Mutating a minibinder against a Photobacterium ABC transporter protein

The target is an ABC transporter domain-containing protein from Photobacterium.

Target sequence: MPANIYPSSSRYLIFNELRSGFEASSVPPLSVTLQVGQHLAISGVSGCGKSSLLQVIAGLKAPQSGEVLYNDQPIGESALHFWRQQICYFPQQAVMGGECVRDVLHLPWRLKAITHLPLPDEQACLSALRKAGIDVLLEKTIASLSGGEKQRVAIARGLLMQREIWLMDEPTSALDPVGRDHIIQLIEESSLICISVSHDPVWLTSATHVHTMSLSKDECNV

Starting binder sequence: MSIYDEFFDALINAKKKIESSGYDEDESKKLRKKLFKELVKFLIKNPKVLKSLINEDKDYSKDELEYLAKNTVLTLFAMMGVDIEPD

A model of the two together, with the target as the first chain:
Amino acid sequence: MPANIYPSSSRYLIFNELRSGFEASSVPPLSVTLQVGQHLAISGVSGCGKSSLLQVIAGLKAPQSGEVLYNDQPIGESALHFWRQQICYFPQQAVMGGECVRDVLHLPWRLKAITHLPLPDEQACLSALRKAGIDVLLEKTIASLSGGEKQRVAIARGLLMQREIWLMDEPTSALDPVGRDHIIQLIEESSLICISVSHDPVWLTSATHVHTMSLSKDECNV
Amino acid sequence: MSIYDEFFDALINAKKKIESSGYDEDESKKLRKKLFKELVKFLIKNPKVLKSLINEDKDYSKDELEYLAKNTVLTLFAMMGVDIEPD
């Protein structure tokens, strides 16, 4: 009895027998319910269809079968535009989109992707950077940053967008173990629903749910 | 106007066209596929713009350029909440 514990949010995500169509036939369809604060990691070797399934979840590809429901509403044609605006997508190769840190953080506003929030001021930007585990001046050029630092700037940008669902493709590939552990902690402390694709054992252990697509390359090529 | 700014203008204009389309499903799919392909081609033909967007200064094979260009356009459309129809 969580008698005095009321959900502060009713946000939840249901995957019901979901397939992208690029999975090996032996892989079961994805069925899971995720609440705020939970993290589904999709595990498997390169080429097993992990990224295709992530793109289906993002609404960027149609599923082969099954469905996704957000707060009991199926993500269909009329809801797809709304769904995509709830998502922050982090590809394996970060897209910076600016010459300095400030420009990268402001990119969603330059693209007019965010209409309900004002352009973040300097303090909001610095706070997001600190939460992402990086302490740099906003004028710092992106070219001077390591791959791991660029990833953290992309994470800070995601925090500023205030989208509820994070879709992350191999989020630790550019990070050392300290950077990885920081992002794990950030996600665990956030009021997000996170779906990731990974083969990193430490990352997978940090997830609340794991969907295994393949343990070896031989299974992907059936 | 820089070629970099031209790409961003093309990207924003593609968003506007997709959002203002109210025709049937087949025509909407054709438009999204066309715009996606045009933006990807733009980046492949202008690798300096692509390298600036991902902030990497490497020589890429043709297959690598195509993959990175597609990934970049996909990511930017996802950021903007835009429907896409990649090939």

All structures and outcomes described here are computed predictions, and none has been checked by experiment.

1. The binder mutations L11→M, L74→K and G81→D together are predicted to impair binding severely. In a binder loop, D81 replaces glycine's backbone hydrogen bond to target H81 with bonds to target H81 and Q85. However, M11 in helix 1 loses a faint contact with target L111, and K74 in helix 4 puts a charge near the hydrophobic target L60. Binder A78 and M79 also lose contacts with target Y89 and R163, respectively. Disturbing helix 4 may outweigh the new bonds. The starting sequence remains the working design.

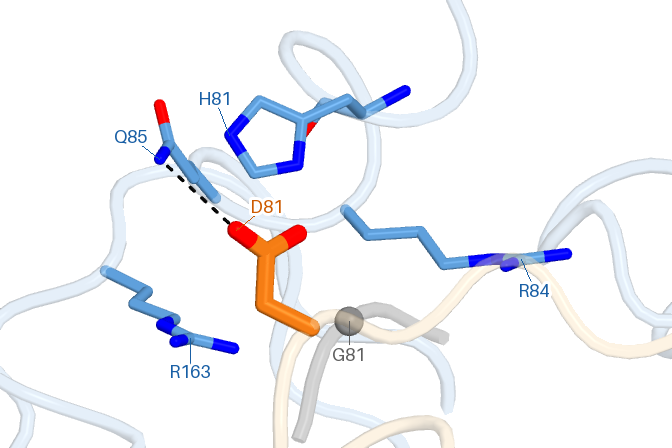
G81→D with target H81, R84, Q85 and R163, showing the old side chain in gray, the new one in orange and target residues in blue. Dashes in these pictures mark polar contacts in a single prediction; the text follows the consensus of the predictions, so the two can differ.

2. With V82→T, predicted affinity is higher. Threonine is similar to valine in shape but more polar, which may suit this loop position. Both only graze target R84, so local contacts do not explain the gain. Elsewhere, binder K15 meets target K112, while binder I84 leaves target L60. T82 enters the working design.

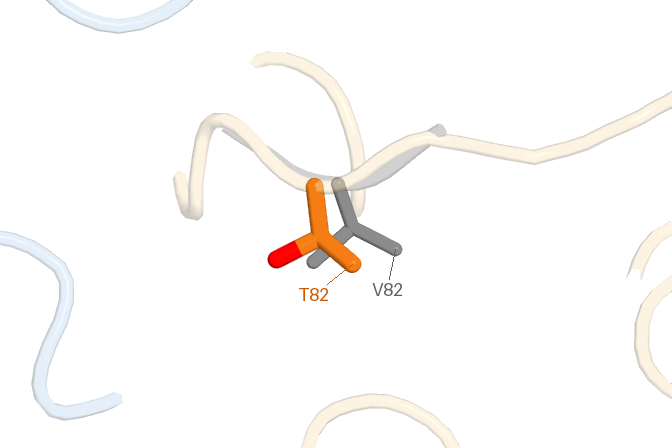
V82→T, with no target residue near enough to be drawn.

3. L76→A weakens predicted binding. Leucine in helix 4 rests against target V95, whereas alanine makes no lasting target contact. Other contacts shift too, with binder K15 leaving target K112, but the simplest inference is that the short side chain leaves a hydrophobic surface uncovered. L76 stays.

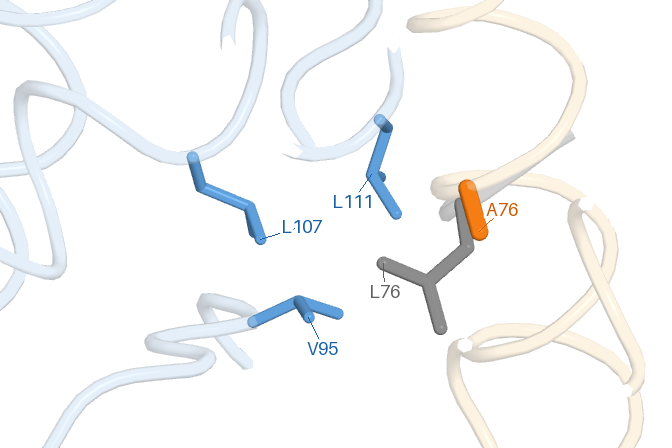
L76→A beside target V95, L107 and L111.

4. For the mutant combining E25→Q, L74→F and L76→T, predicted affinity is lower. Q25 in helix 2 removes a negative charge near target E77, and F74 reaches target Q55 as well as L60. Both look reasonable, but the smaller, polar T76 only brushes target V95, and binder M79 loses target L111. Position 76 is a plausible cause, given the alanine result, though it is not isolated here. None of these mutations is kept.

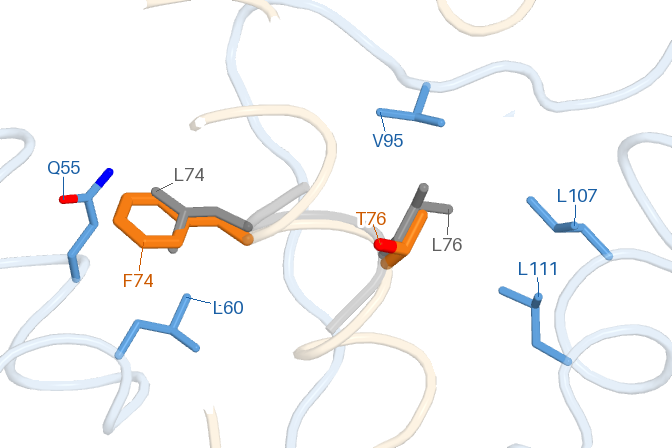
L74→F and L76→T with target Q55, L60, V95, L107 and L111.

5. Y4→F, N71→M and M79→F make predicted binding much weaker. Lacking the hydroxyl, F4 in helix 1 touches target G97 but no longer hydrogen-bonds to its backbone. Position 71 in helix 4 stays marginal. Farther along that helix, M79 sits among target L107, P108, L111, R157 and M161; F79 loses P108 and M161, and its neighbor A78 loses target Y89 and R163. A rigid ring may fit this pocket poorly. The working design is unchanged.

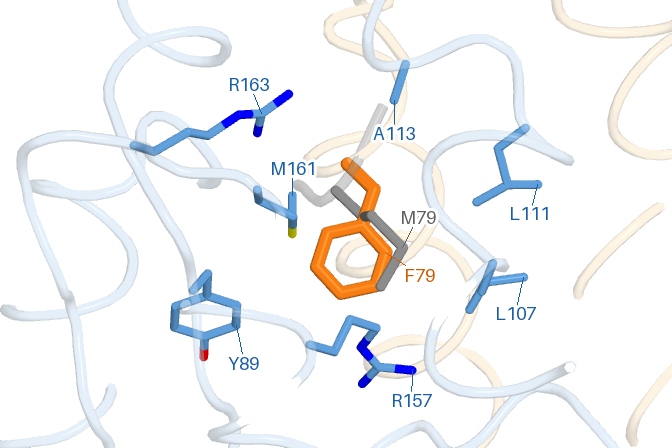
M79→F among target Y89, L107, L111, R157, M161 and R163.

6. E56→Q leaves predicted affinity about the same. This loop glutamate only skims target Q93 in the working design, and glutamine finds no steady partner, so the charge appears to matter little here. The backbone bond from binder A78 to target R163 also disappears without evident cost. E56 is retained.

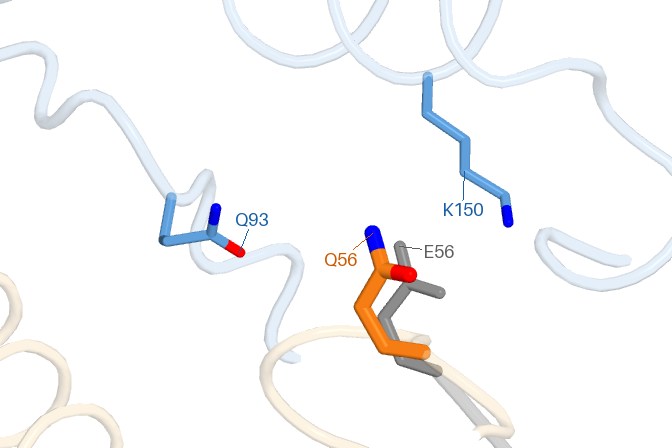
E56→Q near target Q93 and K150.

7. Together, F8→M, I12→L and I54→L are predicted to improve binding. In helix 1, M8 gives up the ring's close contact with target L107, R110 and L111, while L12 now settles against L111. In helix 3, L54 lies against target Q93 and V95, where isoleucine made only glancing contacts. Leucine branches farther from the backbone, and the better fit may outweigh the loss of the ring and of binder D5's salt bridge to target R110. All three mutations are carried forward, their separate contributions unknown.

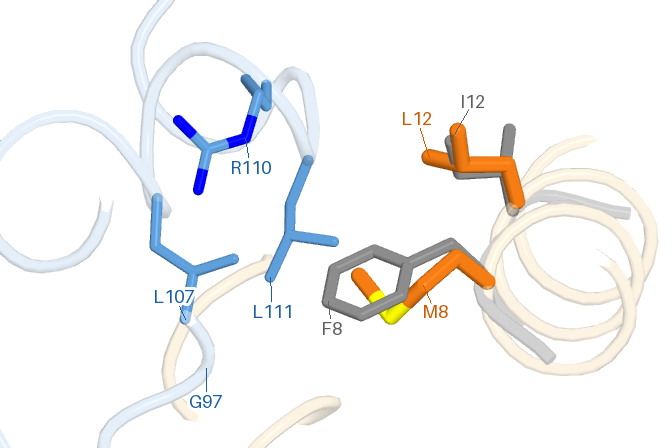
F8→M and I12→L with target G97, L107, R110 and L111.

8. Predicted affinity is far lower with L74→V, I84→R and P86→A. V74 keeps target L60 and adds Y89, while binder loop positions 84 and 86 lose light contacts with target R84 and L60, respectively. Hydrogen bonds from binder E56 to target Q93 and from binder T82's backbone to target R84 also vanish. Removing proline may loosen the loop, but the direct contacts hardly explain so large a drop. The mutant is discarded.

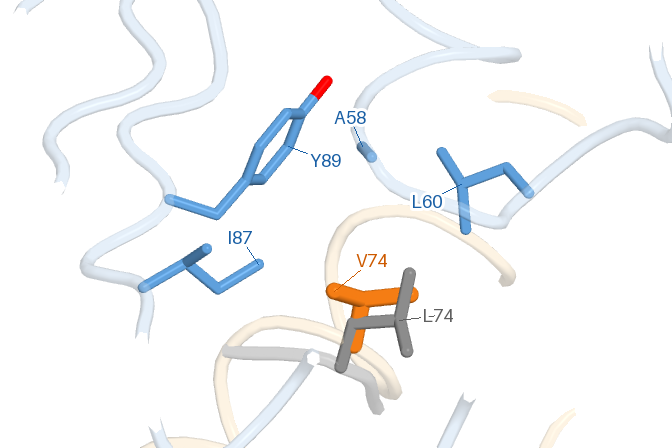
L74→V with target A58, L60, I87 and Y89, the old binder superimposed on the new pose.

9. L53→F, M80→F and T82→V are predicted to impair binding greatly. F53 in helix 3 preserves the backbone hydrogen bonds to target M96 and G97. F80 in helix 4 keeps target L111 but loses A113, and V82 trades a backbone bond to target R84 for contact with R84 and Q85. Undoing the favorable threonine probably contributes, and the bulky rings may add to the cost. The working design stands.

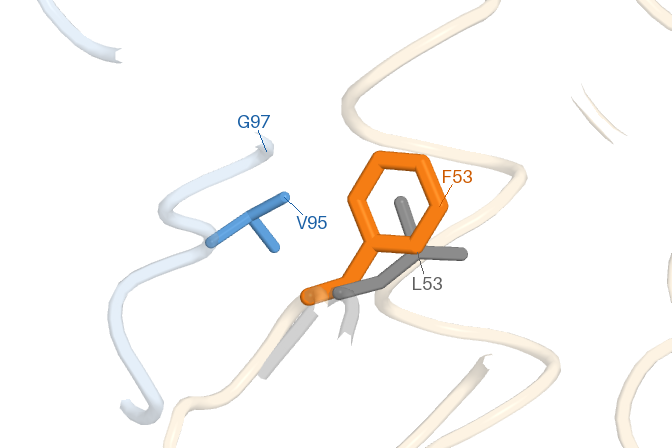
L53→F beside target V95 and G97.

10. With M79→D, T82→W and P86→Y, predicted binding is far weaker. D79 gives up methionine's close fit against target L107, P108, R157 and M161, along with the backbone bond to R163. A carboxylate is costly to bury and probably suits this largely hydrophobic pocket badly. W82 loses the bond to target R84, and although Y86 spreads across target G59, K61, A62 and L80, the added surface does not compensate. Nothing is carried forward.

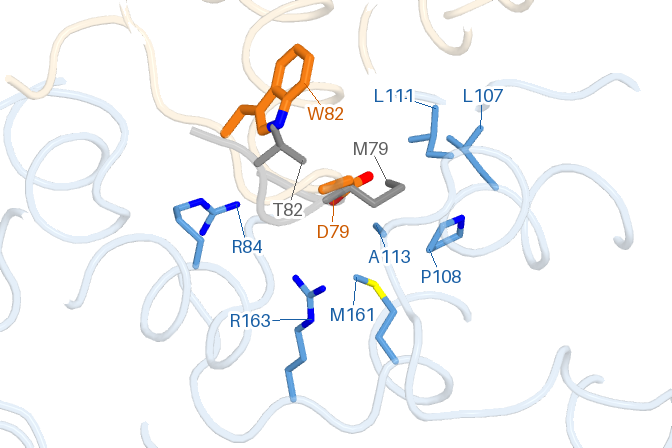
M79→D and T82→W with target R84, L107, P108, L111, M161 and R163.

11. N71→Q has little effect on predicted binding. Asparagine lightly touches target Q55, Y89 and P91, while the longer glutamine hydrogen-bonds to Q55. Such a bond may gain little because it replaces bonds to water. The working design keeps N71.

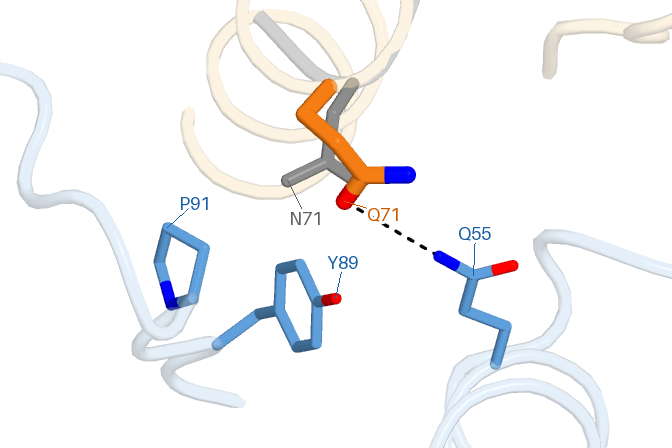
N71→Q with target Q55, Y89 and P91.

12. The mutant carrying K15→Y, E56→S and L74→I has much lower predicted affinity. Y15 in helix 1 loses lysine's contact with target K112, and the short S56 loses the hydrogen bond that E56 now makes to target Q93. I74 retains target L60 and adds Y89, and binder D9 gains a salt bridge to target R110. The lost contacts may dominate, or isoleucine, branched near the backbone like valine, may suit helix 4 poorly at position 74. All three are dropped.

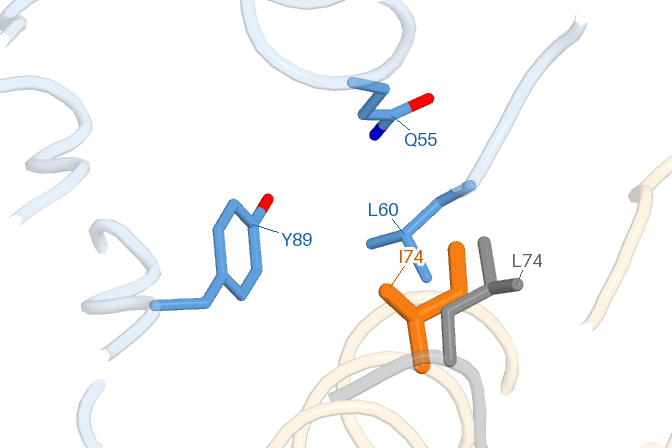
L74→I near target Q55, L60 and Y89.

13. A78→F, M79→I and D83→P strengthen predicted binding. F78 in helix 4 keeps alanine's contacts with target L60 and Y89 and extends to A58, R84 and I87, apparently filling unused space. I79 holds target P108 and M161 but releases L107 and R157. In the loop, P83 exchanges a salt bridge to target R84 for a broader seat on target L80, H81 and R84. Binder R32 also gains a salt bridge to target E77, and binder N55 a hydrogen bond to target G98. Better shape matching is a plausible reason, though no single mutation can be credited. All three join the working design.

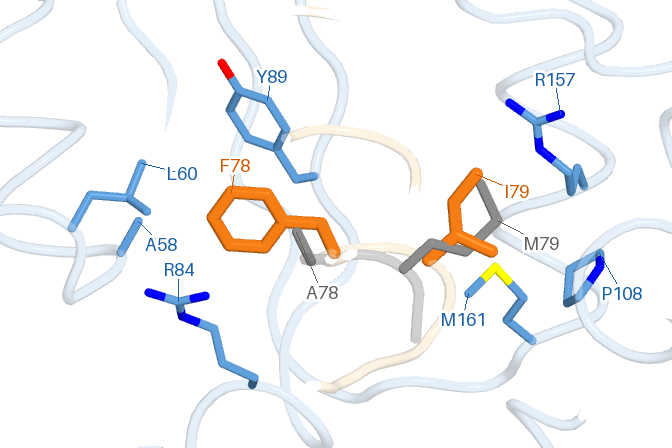
A78→F and M79→I with target A58, L60, R84, Y89, P108, R157 and M161.

14. After I18→L, predicted affinity is essentially unchanged. Isoleucine in helix 1 only grazes target H81, and leucine makes no steady contact, so there seems little to lose here. I18 stays.

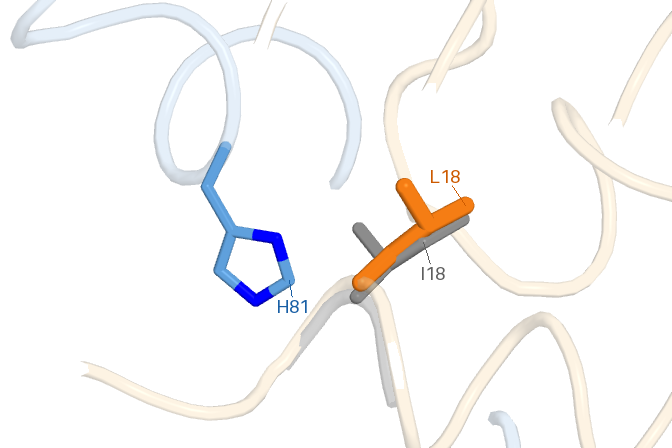
I18→L near target H81.

15. Predicted binding is much weaker with L12→E, R32→L and L54→I. The charged E12 loses the hydrophobic contact with target L111, L32 in helix 2 cannot form the salt bridge to target E77, and I54 keeps target Q93 but loses V95. Binder P83 also slips from target L80 and R84. Each mutation removes an interaction, so the cost may be shared. None is kept.

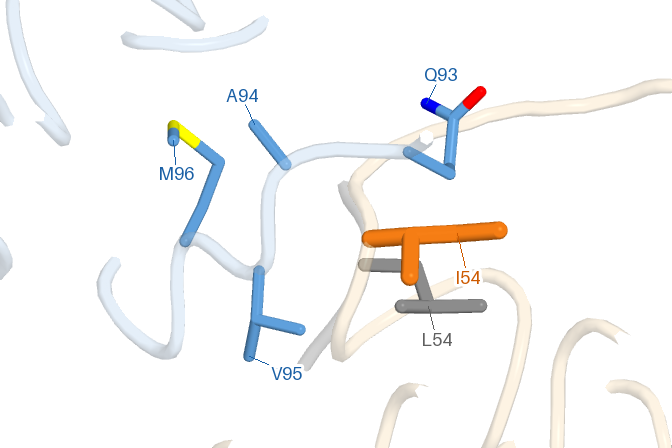
L54→I with target Q93, A94, V95 and M96.

16. N55→K is predicted neither to improve nor to impair binding appreciably. In the loop after helix 3, asparagine hydrogen-bonds to the backbones of target G98 and A143. Lysine swaps these bonds for a salt bridge to target E99, possibly an even trade, while keeping contact with target M96 and I142 and its own backbone bond to target K150. N55 remains.

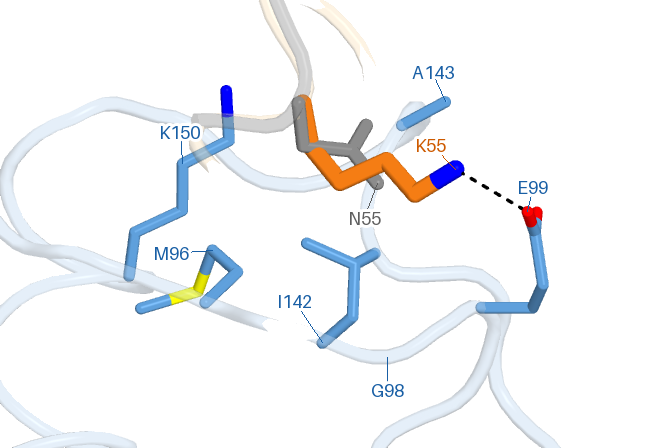
N55→K among target M96, G98, E99, I142, A143 and K150.

17. With N55→E, predicted affinity is again about the same. Glutamate loses the same hydrogen bonds and gains no salt bridge, yet keeps target M96, I142 and K150. Since either charge is tolerated, these shared contacts probably matter more than the tip of the side chain. N55 is retained.

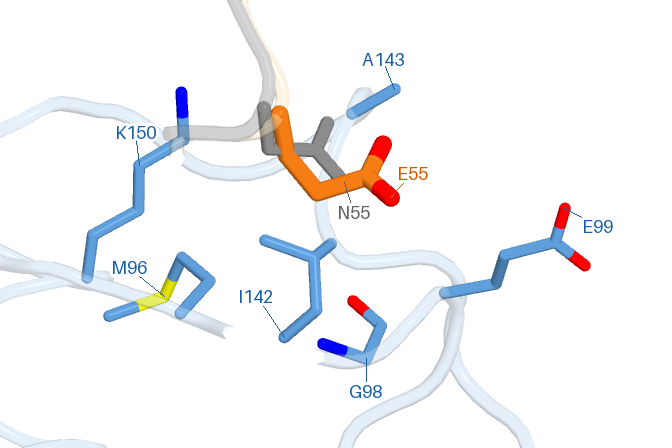
N55→E among target M96, G98, E99, I142, A143 and K150.

The best design overall is mutant 13, which carries F8→M, I12→L, I54→L, A78→F, M79→I, V82→T and D83→P. Its predicted binding is far stronger than that of the starting binder, and its interface is modelled with confidence.

Final binder sequence: MSIYDEFMDALLNAKKKIESSGYDEDESKKLRKKLFKELVKFLIKNPKVLKSLLNEDKDYSKDELEYLAKNTVLTLFFIMGTPIEPD

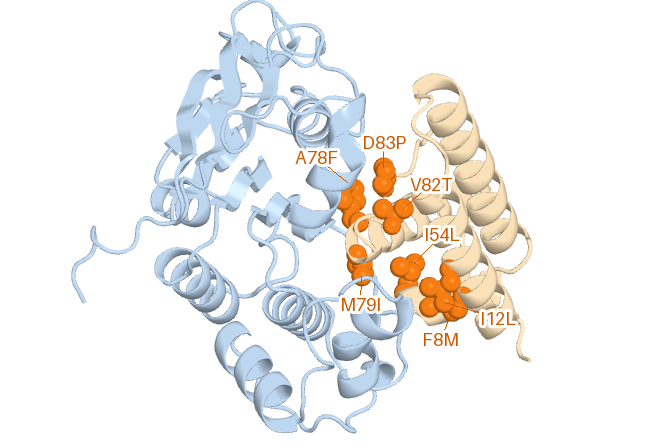
The final complex, with the target pale blue, the binder pale orange and side chains that differ from the start as orange spheres.

Against this target, the predictions favor a largely hydrophobic face on binder helix 4. This means an aromatic residue at 78 against target L60, I87 and Y89, an aliphatic one at 79 against target P108 and M161, and leucine at 76 joining T72 and T75 over target V95. Leucine also looks safest at 74, although its replacements appear only alongside other mutations.

Around that core, the favored binder has leucines at 12 and 54, meeting target L111 and V95, and backbone hydrogen bonds from position 53 to target M96 and G97. Arginine at 32 pairs with target E77, and threonine at 82 precedes a proline that rests on target L80, H81 and R84. Binder positions 18 and 71 tolerate conservative changes, 56 accepts glutamine, and 55 accepts either charge.

The predictions argue against small side chains at binder position 76 and, on the less direct evidence of combined mutations, against a charge or ring at 79 and a charge at 12 or 74. They favor adding new contacts only where the hydrophobic core of the interface stays in place.